The target was a toluene transporter from Telmatospirillum siberiense, or possibly one domain of it: MLTRRTVMTTIAFASCLMTSPGLIRCAWAQADERAVAFIKGTSDQLVAIANDEGSQQQKRHRLREVIDASVDVDDIAHFCLGRFWRIATPDQQADYLALFHDLLVTKIASHLGDYQGVRVIMGQARASGDTEIVITKVVRPENPVIQVEWVISIATGSPRIVDLLAEGTSLRLTQRADFASYLTHHQYNVQDLIDGMRHLVALNGS

The starting design was a 71-residue minibinder: MTREEKLERVFDELRRRFGGDFEPDIDDDERAAFELVAASSEEGLELILRSYLPDPDEVEDALADLLEELE

Backbone model:
Amino acid sequence: MLTRRTVMTTIAFASCLMTSPGLIRCAWAQADERAVAFIKGTSDQLVAIANDEGSQQQKRHRLREVIDASVDVDDIAHFCLGRFWRIATPDQQADYLALFHDLLVTKIASHLGDYQGVRVIMGQARASGDTEIVITKVVRPENPVIQVEWVISIATGSPRIVDLLAEGTSLRLTQRADFASYLTHHQYNVQDLIDGMRHLVALNGS
Amino acid sequence: MTREEKLERVFDELRRRFGGDFEPDIDDDERAAFELVAASSEEGLELILRSYLPDPDEVEDALADLLEELE
């Protein structure tokens, strides 16, 4: 009579041990290692694209795939519009997000040639509020070393880049300041910004 | 000085220039982002000011006054 009842008790006891609080805290300690691995994987893909002999169209396509997998572009775009997001209509918000995505990809693609021969040296990760920050050093031939801090959100359960600090300067806050200046000089007319962004997309041949 | 206090000094400078009518109009996530960059560099302070001041000359003057006050 030591058959199914004994097995059921043993299985339940083992299941309880496998869900101990210590395993949850070990997963948090591994969050820094996962953040570093995420940035290492992402930066390796970007370096590979920068060094690729493919056409500009092929490089732009590969770059868009990396950005879509690794960057929370909608979150960045929303941050960049700041307080003016709330005065935009839903249709304006949708147009803005799509145009921002296209311009971001184009901007990064246009600078990839500056990074041939680049090395990215991984540093430490640290928590900062609800984000992780991964410190790296970007080494380019014949150029000063640049410290880049990658700001990563895990709010969606997967790591996503939401900002870069290049030598302590936030890229998303730089863009936010530029949009705020533009909108202030355009009577806070969000449509003028959208029309300007659409013009830039057209100039870039899409 | 804490980074929260440093950011409040930036907002106090903006209040001075707007005649006391200034509100930053930011959520908690935006505040955390501002605190990070204000603590990180002088350029971070400038970028926060540029988010609210339309004229580059005003930004330059505000940054100079702010840096002097933070000494």

The site was mostly helical. On the target, Phe79, Leu173 and the strand residues Ile133 and Leu165 offered hydrophobic surface, flanked by charged Arg83, Arg86, Arg176 and Asp178. The binder met it mainly with its second and third helices and nearby loops. All structures and binding outcomes here were computed, not measured.

## Trial 1: position 51

Mutating serine 51 to arginine gave a predicted loss against the starting design. Ser51, in the binder's third helix, had hydrogen-bonded through its backbone to target Arg83. Arg51 made no steady contact, and the binder shifted, trading some salt bridges for others. A long, positive side chain probably fitted poorly near the target's arginines. The starting sequence remained the working design.

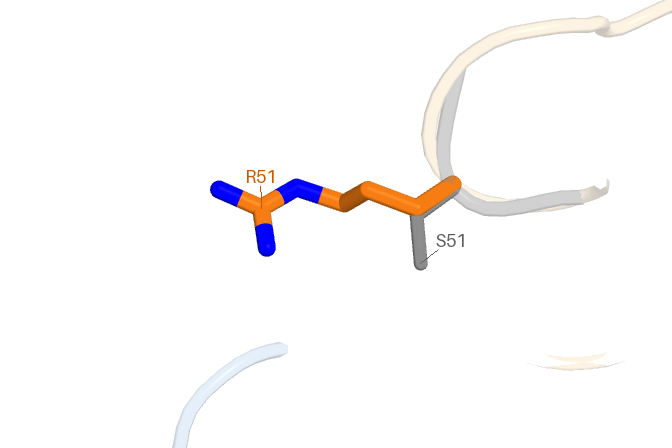
Serine 51 to arginine, with the old binder laid onto the new pose, the old side chain gray and the new orange; target residues, blue in these close-ups, are too distant to appear. Each close-up shows one of several predicted models, with close polar atoms joined by dashes; the discussion ignores those that don't recur across predictions.

## Trial 2: positions 51 and 59

The short version for serine 51 to glycine with valine 59 to alanine: likely better binding. Gly51 kept the bond to target Arg83, which needed only backbone. Position 59, in the fourth helix, had no steady target contact before or after. The contacts did not explain the gain, and neither mutation could be credited alone. Both entered the working design.

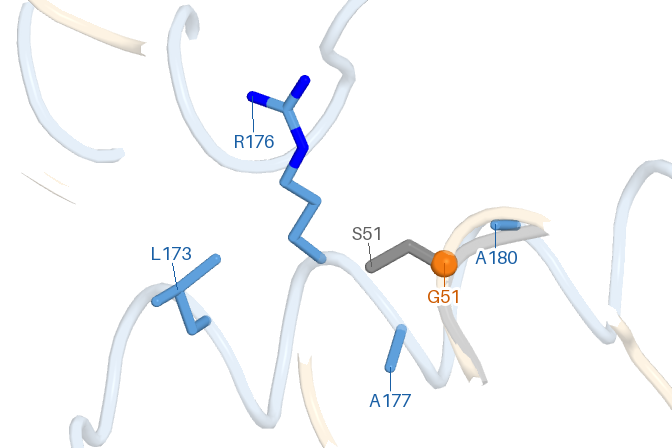
Serine 51 to glycine, with target Leu173, Arg176, Ala177 and Ala180.

## Trial 3: position 51

After glycine 51 to methionine, predicted binding was far worse than the working design's. Met51 kept the backbone bond to target Arg83 and added packing against Leu173, Arg176 and Ala177. Extra contact was not necessarily a better fit: together with the arginine result, this suggested little room for a long side chain. Glycine stayed.

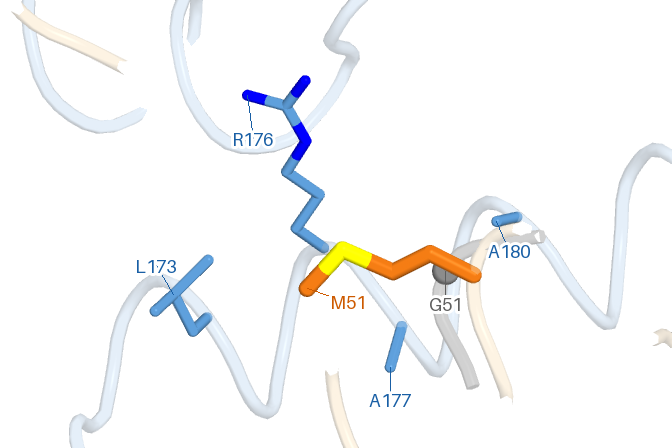
Glycine 51 to methionine, with target Leu173, Arg176, Ala177 and Ala180.

## Trial 4: positions 30 and 36

With glutamate 30 to glutamine and leucine 36 to glycine, predicted binding deteriorated sharply, and no reliable pose emerged. Both positions lay in the second helix. Glu30 had rested against target Phe79 and Arg176 and formed salt bridges with Arg86 and Arg176, while Leu36 had touched Ile133. Glutamine lacks the charge, and glycine removes a hydrophobic side chain and tends to weaken helices. Either could have mattered, and neither was kept.

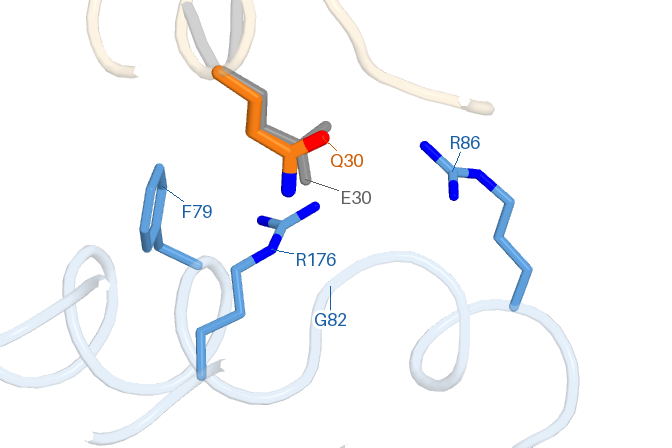
Glutamate 30 to glutamine, with the variant laid onto the earlier pose beside target Phe79, Gly82, Arg86 and Arg176.

## Trial 5: position 54

As for proline 54 to glycine, predicted binding was essentially unaffected. Pro54, in the loop after the third helix, had leaned on target Thr184; Gly54 instead made a backbone hydrogen bond to Ser181. Binder Tyr52 gained a backbone bond to target Arg83, but both it and Asp25 stopped packing there. The exchanges seemed to cancel, and the working design kept proline.

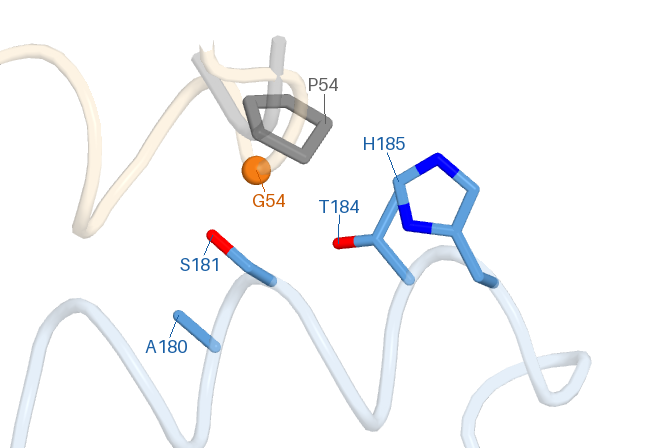
Proline 54 to glycine, with target Ala180, Ser181, Thr184 and His185.

## Trial 6: positions 34 and 41

Phenylalanine 34 to tyrosine with serine 41 to histidine brought a large predicted loss. Phe34, in the second helix, had nestled against target Leu173 and Arg176, while the loop residue Ser41 only grazed Gly168. The variant could not be placed with confidence. Tyrosine's hydroxyl may have been unwelcome against the leucine, or histidine too bulky by the target's loop. Both were dropped.

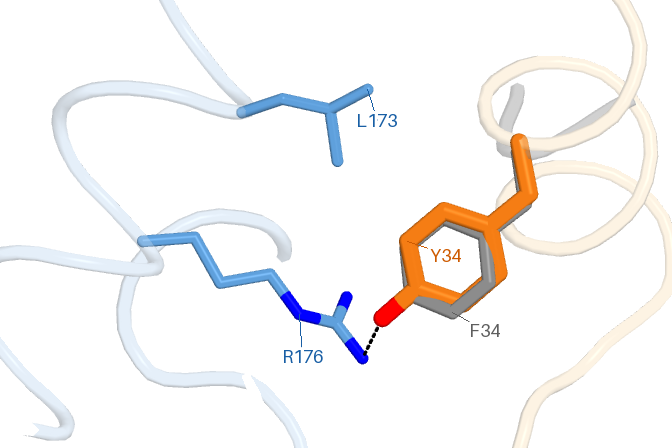
Phenylalanine 34 to tyrosine, with target Leu173 and Arg176.

## Trial 7: positions 3 and 25

The upshot of arginine 3 to lysine with aspartate 25 to glycine: likely worse binding. Arg3, in the first helix, had just brushed target Ser128. The loop residue Asp25 had lain against Arg83 and formed a salt bridge with Arg86. Neither replacement held a steady contact. The lost charge pair was the more plausible cause, though it was not isolated, and the working design stood.

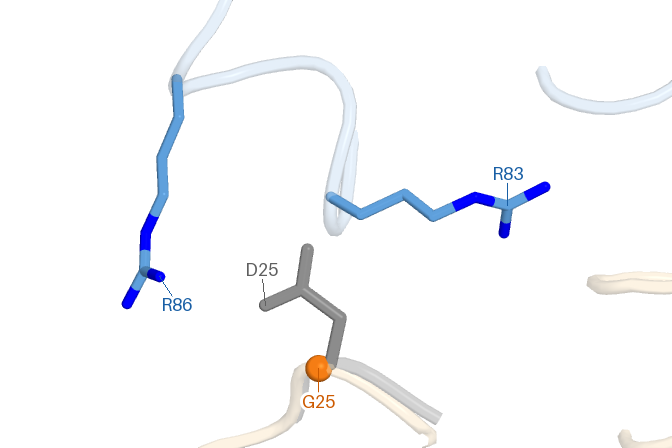
Aspartate 25 to glycine, with target Arg83 and Arg86.

## Trial 8: position 34

Binding after phenylalanine 34 to asparagine was predicted to fall far below the working design's, with no dependable pose. This single mutation showed that the position mattered in its own right. A small, polar amide probably could not replace the ring's broad hydrophobic contact with target Leu173 and the side chain of Arg176. Phenylalanine stayed.

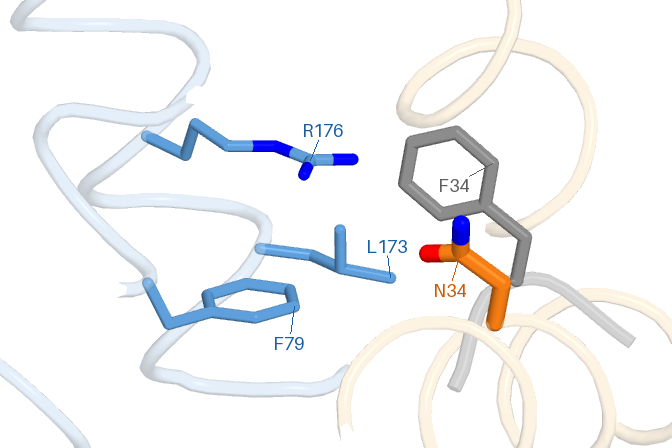
Phenylalanine 34 to asparagine, with target Phe79, Leu173 and Arg176.

## Trial 9: positions 47 and 50

For the variant with leucine 47 to arginine and arginine 50 to proline, modelled binding deteriorated greatly. In the third helix, Leu47 had covered target Leu173 and Thr174, and Arg50 had touched Ala177 and paired with Asp178. The pose moved: Arg47 hydrogen-bonded to the backbone of target Glu167, and Pro50 had no steady partner. Lost packing, the lost salt bridge and proline's tendency to break helices could all have contributed. Neither mutation was retained.

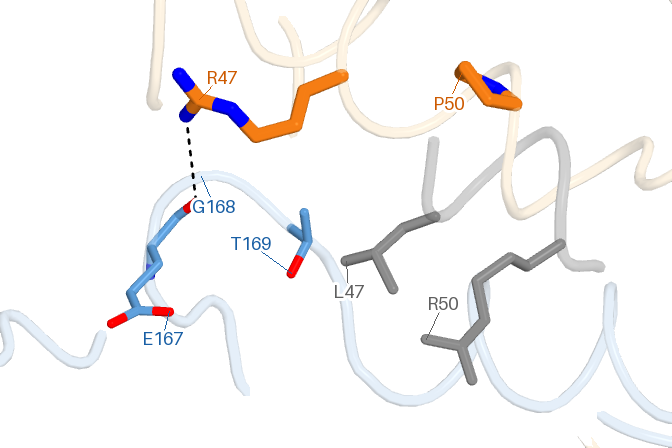
Leucine 47 to arginine and arginine 50 to proline, with the old binder laid onto the new pose near target Glu167, Gly168 and Thr169.

## Trial 10: positions 30 and 34

When it came to glutamate 30 to glutamine with phenylalanine 34 to glutamine, predicted binding suffered badly, leaving no trustworthy pose. The pair removed both the charge facing target Arg86 and Arg176 and the ring against Leu173. Given the asparagine result, losing the ring might have been enough, so the worth of Glu30 remained uncertain. Both were discarded.

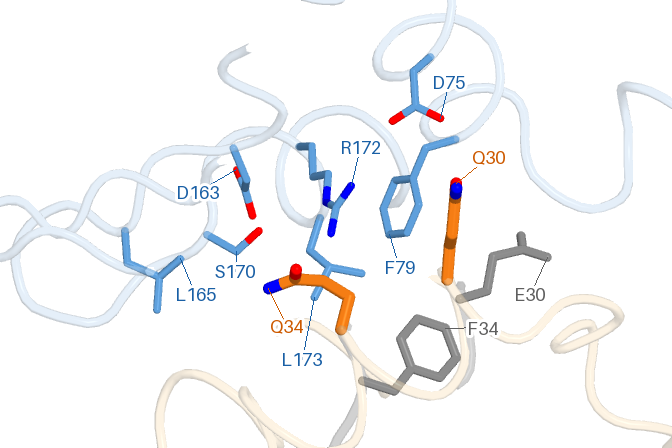
Glutamate 30 and phenylalanine 34 to glutamine, with the variant laid onto the earlier pose beside target Asp75, Phe79, Asp163, Leu165, Ser170, Arg172 and Leu173.

## Trial 11: positions 51 and 54

Glycine 51 to serine with proline 54 to glycine yielded a predicted gain. Ser51 kept the backbone bond to target Arg83 and added packing against Arg176, while Gly54 traded Thr184 for a backbone bond to Ser181. Binder Arg50 gained hydrogen bonds to target Ser181 and the Ala177 backbone, and Asp25 and Tyr52 rearranged as in trial 5.

Since Gly54 alone had been neutral, serine appeared to help in this setting, perhaps by filling a small space while the more flexible loop let the helix settle. Both mutations joined Ala59 in the working design.

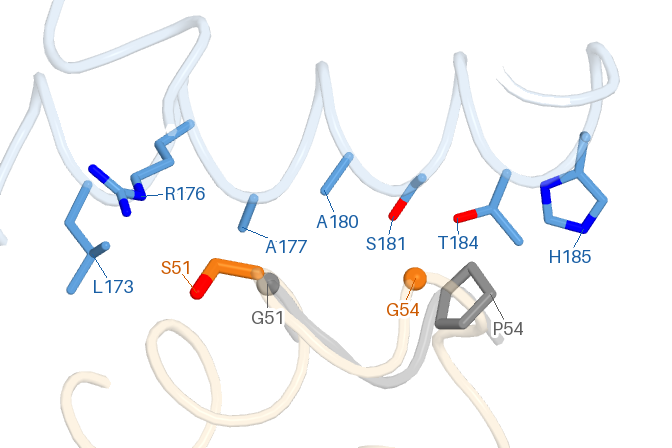
Glycine 51 to serine and proline 54 to glycine, with target Leu173, Arg176, Ala177, Ala180, Ser181, Thr184 and His185.

## Trial 12: position 37

In brief, valine 37 to alanine meant likely better binding. Val37, in the second helix, had pressed against target Leu173, which Ala37 only skimmed. Binder Arg3 also came near target Arg126, a like-charge pairing unlikely to help. The contacts offered no clear explanation, but alanine favors helices more than branched valine does and may have eased crowding. It was carried forward.

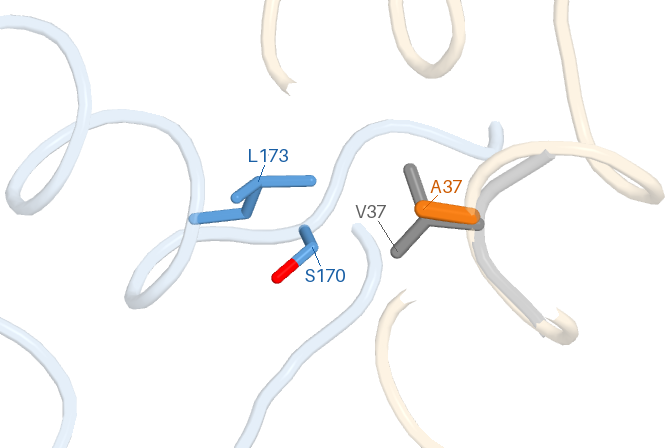
Valine 37 to alanine, with target Ser170 and Leu173.

## Trial 13: positions 37 and 41

After alanine 37 to valine and serine 41 to histidine, expected binding was worse than the working design's. Val37 regained its packing on target Leu173. His41 sat against Gly168, where serine had lightly touched Gly168 and Thr169, and binder Glu43 lost its packing on Thr169. Undoing the previous gain could have explained the result without any harm from histidine. Neither was kept.

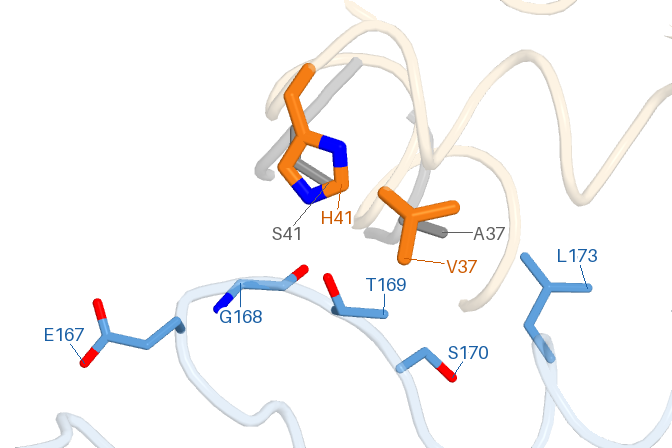
Serine 41 to histidine and alanine 37 to valine, with target Glu167, Gly168, Thr169, Ser170 and Leu173.

## Trial 14: positions 3 and 41

With arginine 3 to methionine and serine 41 to alanine, binding probably deteriorated by a wide margin. Met3 removed the like-charge pairing with target Arg126, and neither new residue made steady contact. Binder Tyr52 regained packing on target Arg83, but Ser51 lost its bond there and Glu43 came away from Thr169. Serine's hydroxyl may have steadied the binder's loop, although the contacts hardly explained so large a drop. The working design was unchanged.

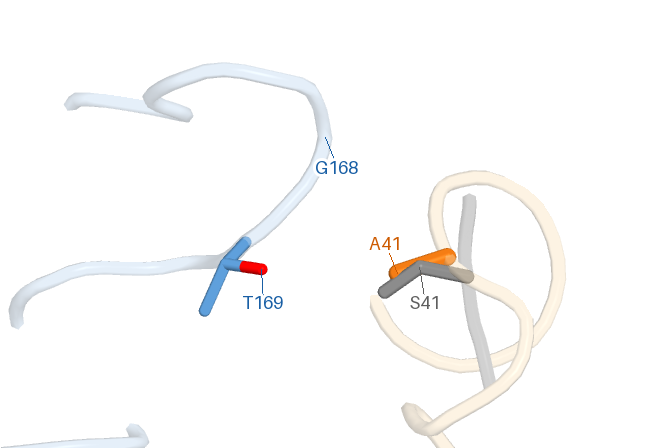
Serine 41 to alanine, with target Gly168 and Thr169.

## Trial 15: positions 34 and 50

On phenylalanine 34 to arginine with arginine 50 to lysine, predicted binding suffered heavily. Arg34 held no steady contact, plausibly because a positive charge suited neither target Leu173 nor Arg176. Lys50 still touched Ala177 and paired with Asp178, but lacked arginine's hydrogen bonds to Ala177 and Ser181. The pose shifted, and binder Glu30 lost target Phe79 and Arg176. The two effects could not be separated, and both mutations were dropped.

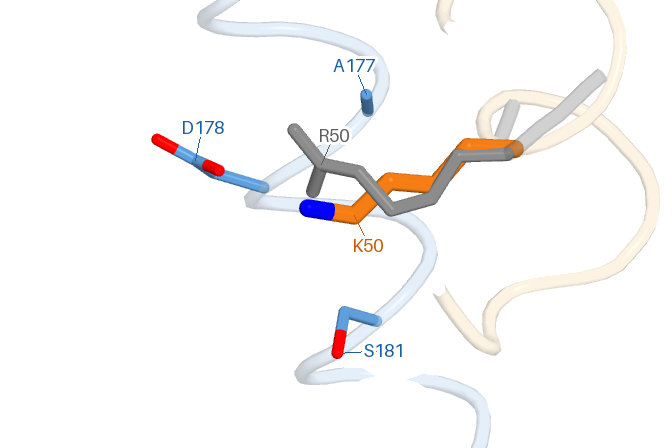
Arginine 50 to lysine, with target Ala177, Asp178 and Ser181.

## What the target wants

The best design came from trial 12 and carried valine 37 to alanine, proline 54 to glycine and valine 59 to alanine, with serine restored at 51. It was predicted to bind far better than the start, through a confidently modelled interface: MTREEKLERVFDELRRRFGGDFEPDIDDDERAAFELAAASSEEGLELILRSYLGDPDEAEDALADLLEELE

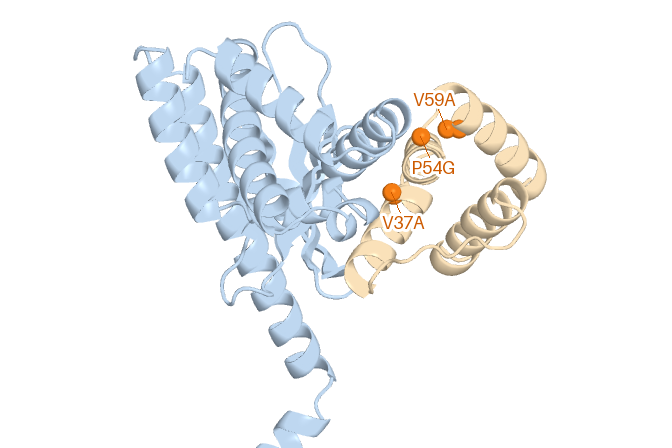
The final complex, with the target pale blue, the binder pale orange and side chains that differ from the start as orange spheres.

The predictions favored a hydrophobic center: binder Phe34 against target Leu173 and Arg176, supported by Leu47 on Leu173 and Thr174, Leu36 on Ile133 and Leu165, and Ala33 on Phe79. Around it, they favored complementary charges, with binder Asp25 and Glu30 facing target Arg86 and Arg176, and binder Arg50 reaching Asp178 and Ser181. Of these binder residues, only Phe34 was tested alone.

Elsewhere they favored small side chains: alanine at 37, serine at 51 paired with glycine at 54, and, less certainly, serine at 41. They argued against polar or charged replacements for Phe34, long side chains at 51 and, more tentatively, glycine or proline in place of the helical Leu36 and Arg50.